A binding site made largely of loops poses an awkward chemical problem. Backbone groups, charges and greasy side chains lie close together, and a binder has to cover the nonpolar parts while replacing the hydrogen bonds that the polar parts made with water. The site here was of that kind, on molybdopterin-guanine dinucleotide biosynthesis protein B from Desulfurella, and the binder was a 112-residue nanobody. All structures and changes in binding came from computation, not experiment.

The target sequence was: MIFGGFKMSYVLGVIGHSNAGKTTLIEHIIAELKKENKLIGAIKHDVHDFEIDHKGKDTYRLKSAGASCVAISSQNKWALIQDVDKEKALKEILSFFDYCDYVFVEGYKLEDIPKIEVYRSEFSYTPLVQSGIENVILVVTDEPQRHFGVPTRHIDDYKGIVEFIKHHEHVSKMKK

The starting nanobody was: EVQLVESGGGLVQAGGSLRLSCVASGIILGNGLHAWYRQPPGNERDWVATIEGSQTAYADSVKGRFTVSRDNAKNTLYLQMNSLEPEDTATYYCWDQDYNIWGQGTLVTVSS

Co-folded model of the target and the binder:
């Protein structure tokens, strides 16, 4: 019987208040991991309506004409935009990321995944780790001396943050 | 003017039920993260429940008794409180994460 062989993606949430610097942090983390030839996925939870296509494109025109689902495909990539009656579960979306070494998830604050909270004192007086958000493994903050009940790193300590993530990944895999 | 206004508090017998409302004005609640907190008399403010999109989380002390929900058509957050106990006596506050604003609170008193 053959066991293993599937590489499970390391899925890590990045949460925080609007404009706290979540996307900037994810960009820096991706850049560091890319140096090691890692395959990296990213997912953004948008709790509001969004538009990703461009006016004037064929797919945008077809969608505007009433298509409920459009796709575009080429030799190197493809994309799908689909109307849904209810929001897709994160687990369903993650099934497209099986080939990635890491998947960073911006938002989905109540999902049962390990998370980093980005906390800036100027934008929030109540950390999310204190608002019923579970499995926060690190707070990345401009106030690293403040006690949050979990480890902290300064918002600009990108190497320290990536080192923390890799350590957490390693420990998580050993417990399997 | 952005504000949250709680209502529905009052005096209730142990075992009873109340439904709190939090009406938002000046913002649209949408599917964002919102929470209920409570402050018992003479004590610190405690987290009660959180909602984001269709997902919810609850403090252990209220699981199975309290339900948080949101009606976007009415721009209103709700807290349904069942099987109330004297220990649930507190001022209840709603919180909007995106704007980091609090309501003024509504008092709930549970008599034995």
């Amino acid at each position: 019987m053959i066991f293993g062989g599937f590489k499970m993606s390391y899925v890590l949430g990045v949460i925080g208040h609007s404009n706290a610097g979540k996307t900037t942090l994810i960009e820096h983390i991706i850049a560091e991991l890319k140096k090691e030839n890692k395959l990296i996925g990213a997912i953004k939870h948008d709790v509001h309506d969004f538009e990703i296509d461009h006016k004037g494109k064929d797919t945008y025109r077809l969608k505007s004409a009433g298509a409920s689902c459009v796709a575009i495909s080429s030799q190197n990539k493809w994309a799908l935009i689909q109307d849904v009656d209810k929001e897709k579960a994160l687990k369903e979306i993650l099934s497209f990321f099986d080939y990635c070494d890491y998947v960073f998830v911006e938002g989905y604050k109540l999902e049962d995944i390990p998370k980093i909270e980005v906390y800036r004192s100027e934008f929030s007086y109540t950390p999310l780790v204190q608002s019923g958000i579970e499995n926060v493994i690190l707070v990345v903050t401009d106030e690293p001396q403040r006690h949050f009940g979990v480890p902290t790193r300064h918002i600009d300590d990108y190497k320290g943050i990536v080192e923390f993530i890799k350590h957490h990944e390693h420990v998580s895999k050993m417990k399997k | 003017e952005v504000q949250l206004v709680e209502s529905g508090g009052g005096l209730v017998q142990a075992g009873g039920s109340l439904r709190l409302s939090c009406v938002a004005s000046g913002i649209i609640l949408g599917n964002g993260l919102h929470a209920w907190y409570r402050q018992p008399p003479g004590n610190e403010r405690d987290w009660v429940a959180t909602i984001e999109g269709s997902q919810t989380a609850y403090a252990d002390s209220v699981k199975g008794r309290f339900t948080v929900s949101r009606d976007n058509a009415k721009n209103t957050l709700y807290l349904q409180m069942n099987s109330l106990e004297p220990e649930d006596t507190a001022t209840y506050y709603c919180w909007d994460q995106d704007y980091n604003i609090w309501g003024q609170g509504t008092l709930v008193t549970v008599s034995s």

Residues are numbered sequentially along each chain, not by an antibody scheme. Each candidate carried one substitution in the nanobody and was compared with the incumbent, the best design up to that point. The starting design, which could not be placed on the target with confidence, was the first incumbent.

The first candidate, N31D in CDR1, came out behind in the prediction. It exchanged a neutral amide for a negative carboxylate of nearly the same shape. Neither version had a reliable placement, so there were no contacts to explain the difference.

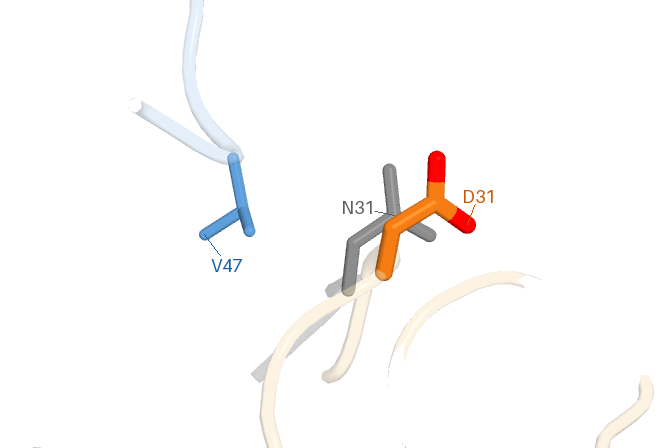
N31D is shown near target Val47, with the old side chain gray, the new one orange and the target's residues blue, as in all the close-ups. These views use one predicted model apiece and draw its polar contacts as dashes; the discussion ignores those that don't recur across predictions.

D98E, in CDR3, scored above the starting design and became the incumbent. With Asp98 the binding arrangement had been uncertain. Glu98 hydrogen-bonded through its backbone to target His17 and through its side chain to target His48. Both residues are acidic, so the likely advantage was the extra methylene, which lets the carboxylate reach farther.

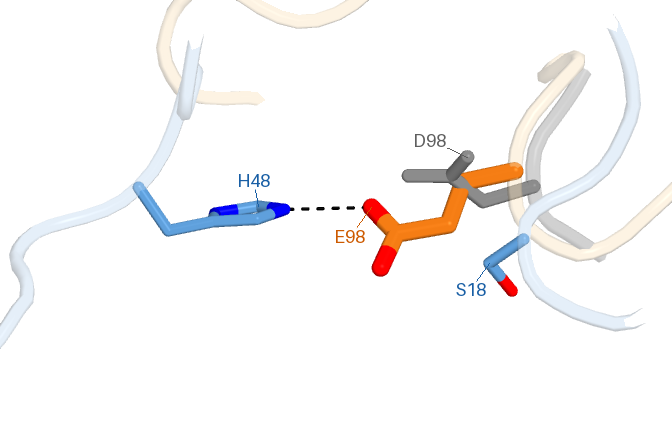
D98E is shown with target Ser18 and His48.

N31D was then tried on this new background, where it was inferior by the score. Asn31 had only grazed target Val47, yet with Asp31 the complex could no longer be modelled reliably. So slight a contact explained little, though a charge beside a nonpolar side chain may have been costly to strip of water.

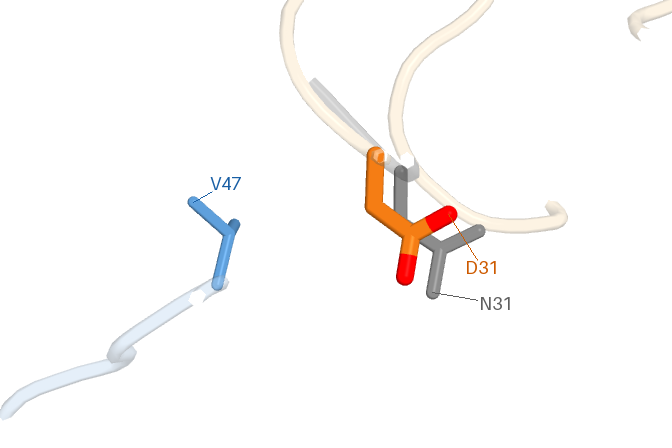
N31D is shown on the Glu98 background with target Val47.

With T50F, in CDR2, the modelled interaction got stronger, and the substitution was kept. Thr50 had rested against target Leu110 and hydrogen-bonded to the backbone of target Ser131. Phe50 gave up that bond but extended across Leu110, Gly132 and Ile133, a patch that plausibly suited a broad nonpolar ring.

Its neighbors adjusted too. The nanobody's Asn31 settled against target Val47, and its Leu33 against Leu110. In the framework, Tyr37 moved its hydrogen bond from the side chain of Ser131 to the backbone, while Trp47 lost its contacts with that serine.

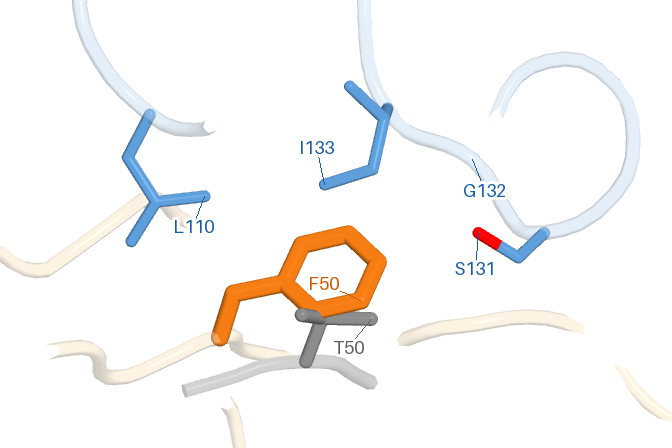
T50F is shown with target Leu110, Ser131, Gly132 and Ile133.

The adjacent substitution I51W was expected to hurt. Ile51 had merely brushed target Leu110, and the much larger tryptophan did no more. Elsewhere the nanobody gained contacts with Val47 and Ser131, but its Glu52 slipped off Val47 and its Ser54 lost a backbone hydrogen bond to target Glu87. The added bulk seemed to shift the loop without covering new surface itself.

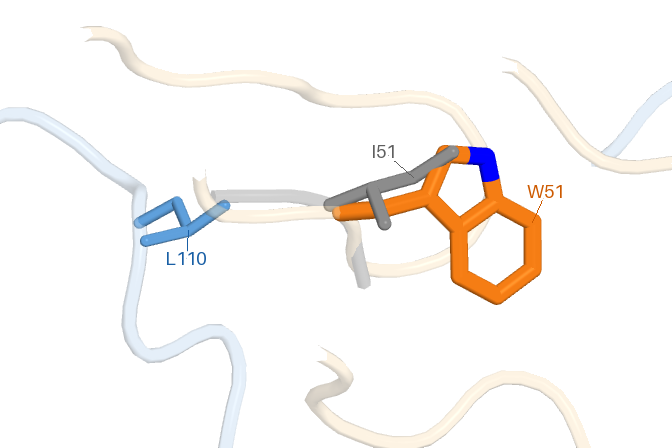
I51W is shown with target Leu110.

G32V, in CDR1, scored about level with the incumbent, which stayed in place. Valine made proper contact with target Val47, where glycine had hardly reached it. An added hydrophobic contact therefore did not guarantee a predicted gain, perhaps because a branched residue also restricts the backbone.

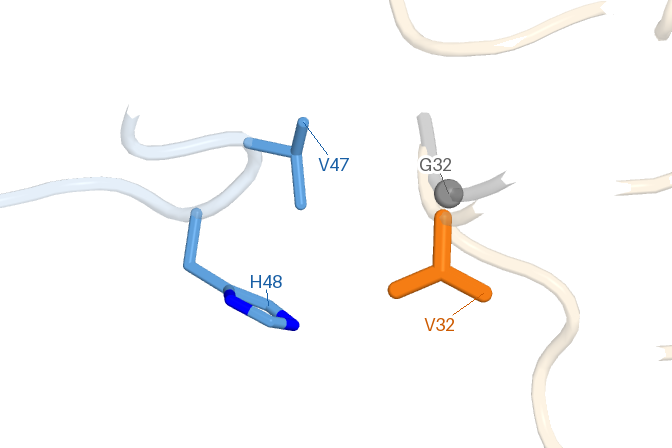
G32V is shown with target Val47 and His48.

The candidate carrying L33F, also in CDR1, came out behind in the prediction. Leu33 had lain against target Lys109 and Leu110, and Phe33 added Ile133, while the nanobody's Gln97 gained a hydrogen bond to Lys109. However, Glu52 lost its close fit against Lys109 and Leu110, and the bond from the Ser54 backbone to target Glu87 disappeared. The ring may have won its own contact by crowding CDR2.

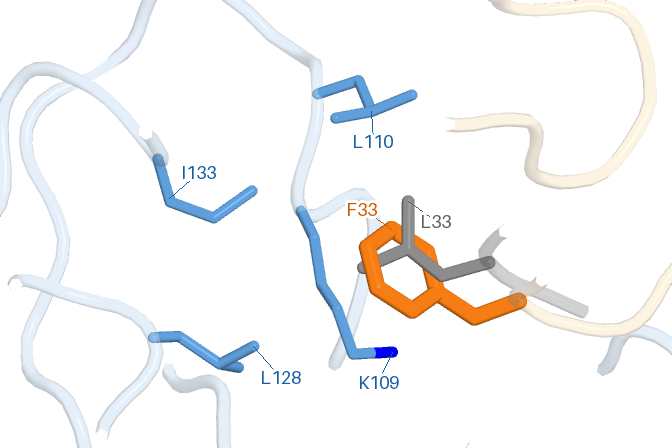
L33F is shown with target Lys109, Leu110, Leu128 and Ile133.

F50N scored below the incumbent. Asn50 behaved much like the original threonine, touching target Leu110 and hydrogen-bonding to the Ser131 backbone, but leaving Gly132 and Ile133 uncovered. The nanobody's Tyr37 lost its own bond to that backbone, among other shifts. Nonpolar coverage appeared to be worth more at this position than a hydrogen bond.

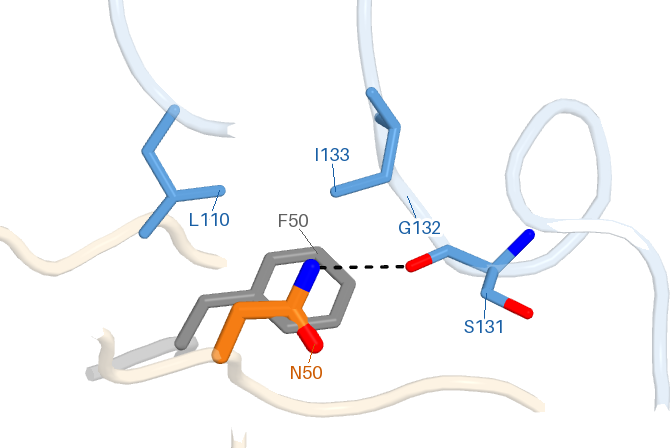
F50N is shown with target Leu110, Ser131, Gly132 and Ile133.

Under F50P, the modelled interaction got weaker. Proline retained only the contact with target Leu110, and the nanobody's Leu33 drew away from that leucine. Proline is nonpolar but compact, and it can distort a strand. Together with threonine and asparagine, it suggested that position 50 needed enough size to reach Gly132 and Ile133.

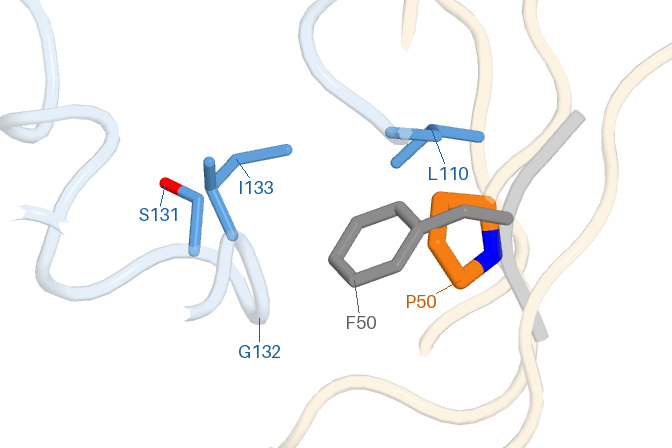
F50P is shown with target Leu110, Ser131, Gly132 and Ile133.

E52W, in CDR2, scored far below the incumbent. Glu52 had nestled among target His45, Val47, Lys109 and Leu110, forming a salt bridge with the lysine and a hydrogen bond to its backbone. With tryptophan, no dependable arrangement of the complex emerged. An indole cannot pair with a positive charge as a carboxylate does, and it may also have been too large for the space.

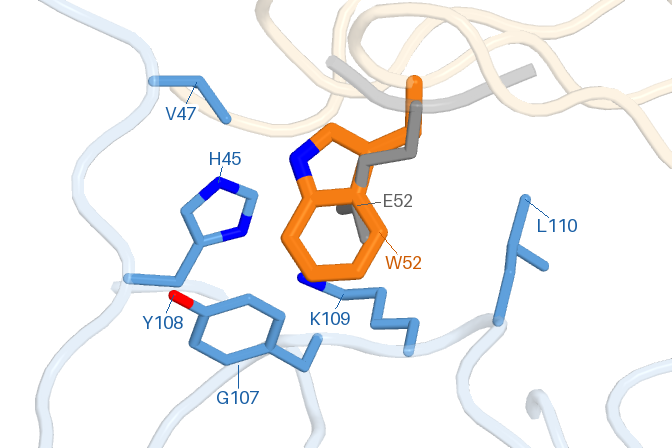
E52W is shown with target His45, Val47, Gly107, Tyr108, Lys109 and Leu110.

E98S was expected to hurt a great deal. In the incumbent of that stage, Glu98 hydrogen-bonded to target Ser18, whereas with Ser98 the nanobody's placement became uncertain. Serine can form hydrogen bonds, but it is short. Since aspartate had also fared worse than glutamate, reach was the simplest explanation, possibly helped by charge.

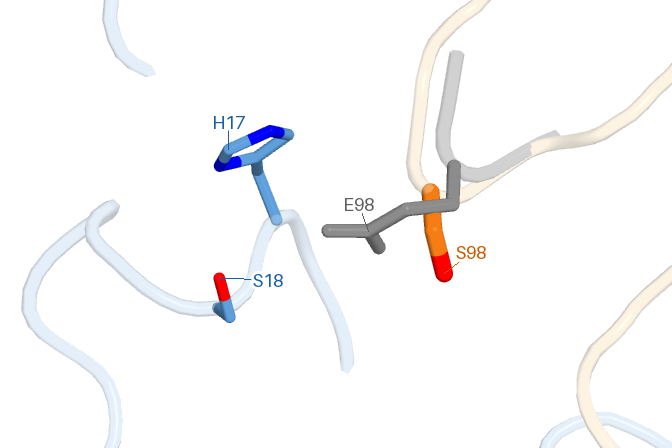
E98S is shown with target His17 and Ser18.

The E52F candidate was far inferior by the score. Phenylalanine removed the carboxylate that had engaged both the side chain and backbone of target Lys109, and the complex again lacked a trustworthy model. A ring smaller than tryptophan's was thus no remedy, even with the nonpolar Val47 and Leu110 of the target nearby.

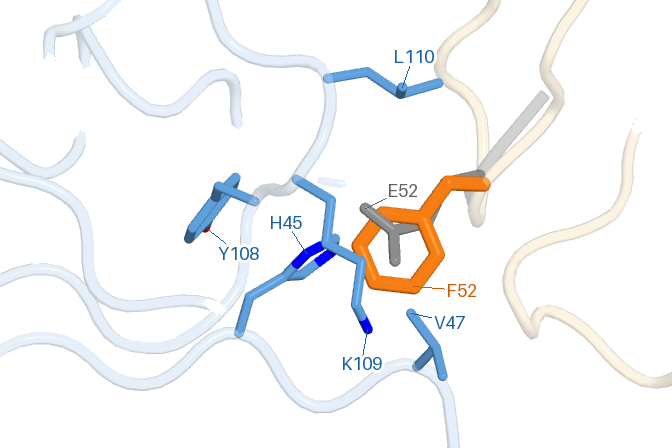
E52F is shown with target His45, Val47, Tyr108, Lys109 and Leu110.

N100D, in CDR3, came out ahead in the prediction and was carried forward. Asn100 had simply leaned against target Tyr125. Asp100 hydrogen-bonded to the backbone of Tyr125 and Thr126 and to the Thr126 hydroxyl. A carboxylate is a strong acceptor, and this loop apparently offered well-placed donors, which may be why the same exchange fared differently at position 31.

The nanobody's Phe50 and Trp95 also came against target Ser131. Its Gln55 lost a close contact with target Glu111, and its Ser54 lost the backbone bond to Glu87, so losing that bond was not enough to account for the earlier setbacks.

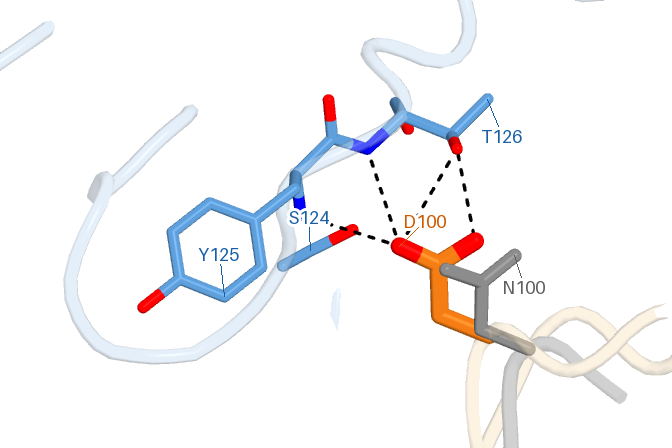
N100D is shown with target Ser124, Tyr125 and Thr126.

Q97Y, in the same loop, was superior by the score and became the incumbent. Gln97 had lain against target Leu128 alone. Tyr97 kept that contact, spread over Gly16, His17, Lys109 and Tyr125, and hydrogen-bonded to the His17 backbone. A flat ring with a polar tip seemed well suited to bridging these separate stretches of the target. The nanobody's Asp100 also moved snugly against Thr126, while Phe50 eased away from Ser131.

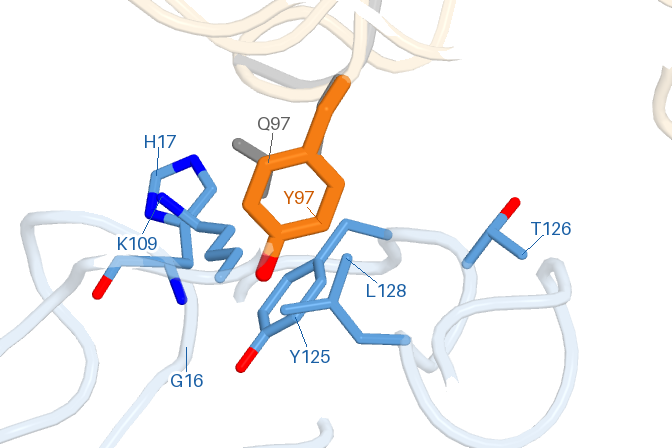
Q97Y is shown with target Gly16, His17, Lys109, Tyr125, Thr126 and Leu128.

N31G left the modelled interaction essentially unchanged and was not adopted. By then Asn31 sat against target Val47 and hydrogen-bonded to its backbone, whereas glycine made only a glancing contact. Those interactions evidently added little, which suggested that aspartate had suffered from introducing a charge more than from removing the amide.

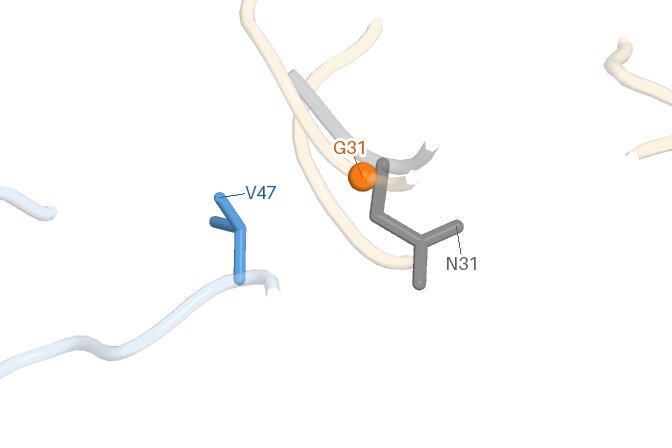
N31G is shown with target Val47.

With E52Y, the candidate fell far behind in the prediction. The glutamate's salt bridge and backbone bond to target Lys109 gave way to a complex that could not be placed with any assurance. Tyrosine's hydroxyl was no substitute for the carboxylate. Because every replacement tried here was both neutral and aromatic, the cost of lost charge could not be separated from that of added bulk.

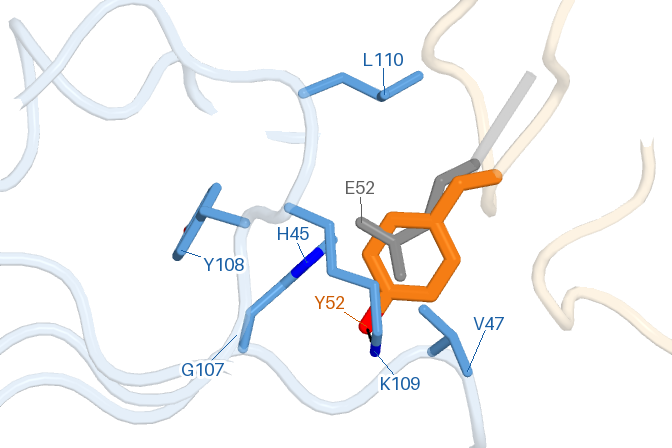
E52Y is shown with target His45, Val47, Gly107, Tyr108, Lys109 and Leu110.

Y97L scored below the incumbent. Leucine still met target Gly16, His17, Lys109 and Tyr125, but lost Leu128 and the hydrogen bond to the His17 backbone. Elsewhere, contacts around target Ser131 rearranged, and the nanobody's Asn31 and Ser54 lost hydrogen bonds to Val47 and Glu87, respectively. Glutamine had offered polarity and leucine a greasy surface, but tyrosine probably benefited from supplying both in a larger side chain.

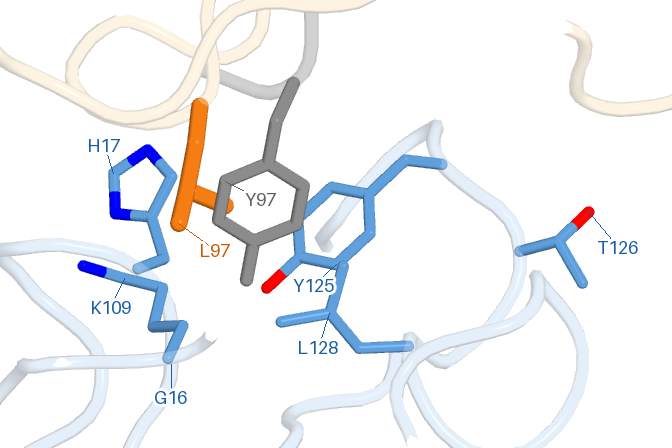
Y97L is shown with target Gly16, His17, Lys109, Tyr125, Thr126 and Leu128.

The best design overall carried T50F, Q97Y, D98E and N100D. It scored far above the starting nanobody and had a confidently predicted interface.

Its sequence was: EVQLVESGGGLVQAGGSLRLSCVASGIILGNGLHAWYRQPPGNERDWVAFIEGSQTAYADSVKGRFTVSRDNAKNTLYLQMNSLEPEDTATYYCWDYEYDIWGQGTLVTVSS

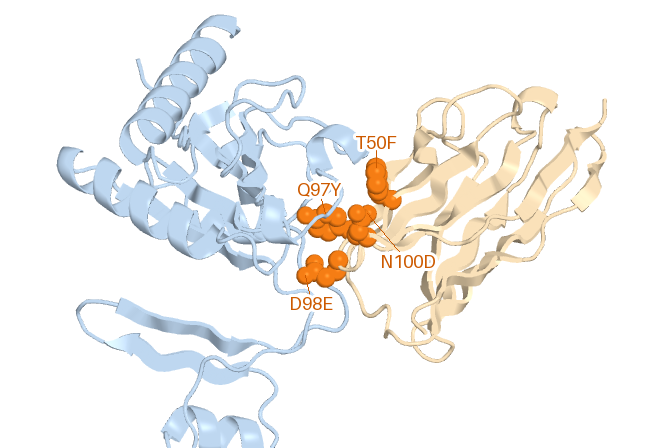
The whole final complex is shown with the target pale blue, the binder pale orange and the side chains that differ from the start as orange spheres.

For this target, the predictions favored an interface carried by the binder's CDR2 and CDR3. They were most sensitive to the glutamates, with Glu52 pairing with target Lys109 and Glu98 reaching His17 and Ser18. They also favored a broad nonpolar ring at position 50 over target Leu110, Gly132 and Ile133, a tyrosine at 97 spanning from His17 to Leu128, and a short carboxylate at 100 accepting hydrogen bonds from Thr126.

In CDR1, glycine at 31 and valine at 32 made little predicted difference, and leucine was preferred to phenylalanine at 33. The predictions argued against aromatic residues at 52, shorter side chains at 98, small residues at 50, leucine or glutamine at 97, tryptophan at 51 and aspartate at 31. In general, they favored acids where the target offered a positive charge or hydrogen-bond donors, and rings where there was surface to cover without displacing a neighbor.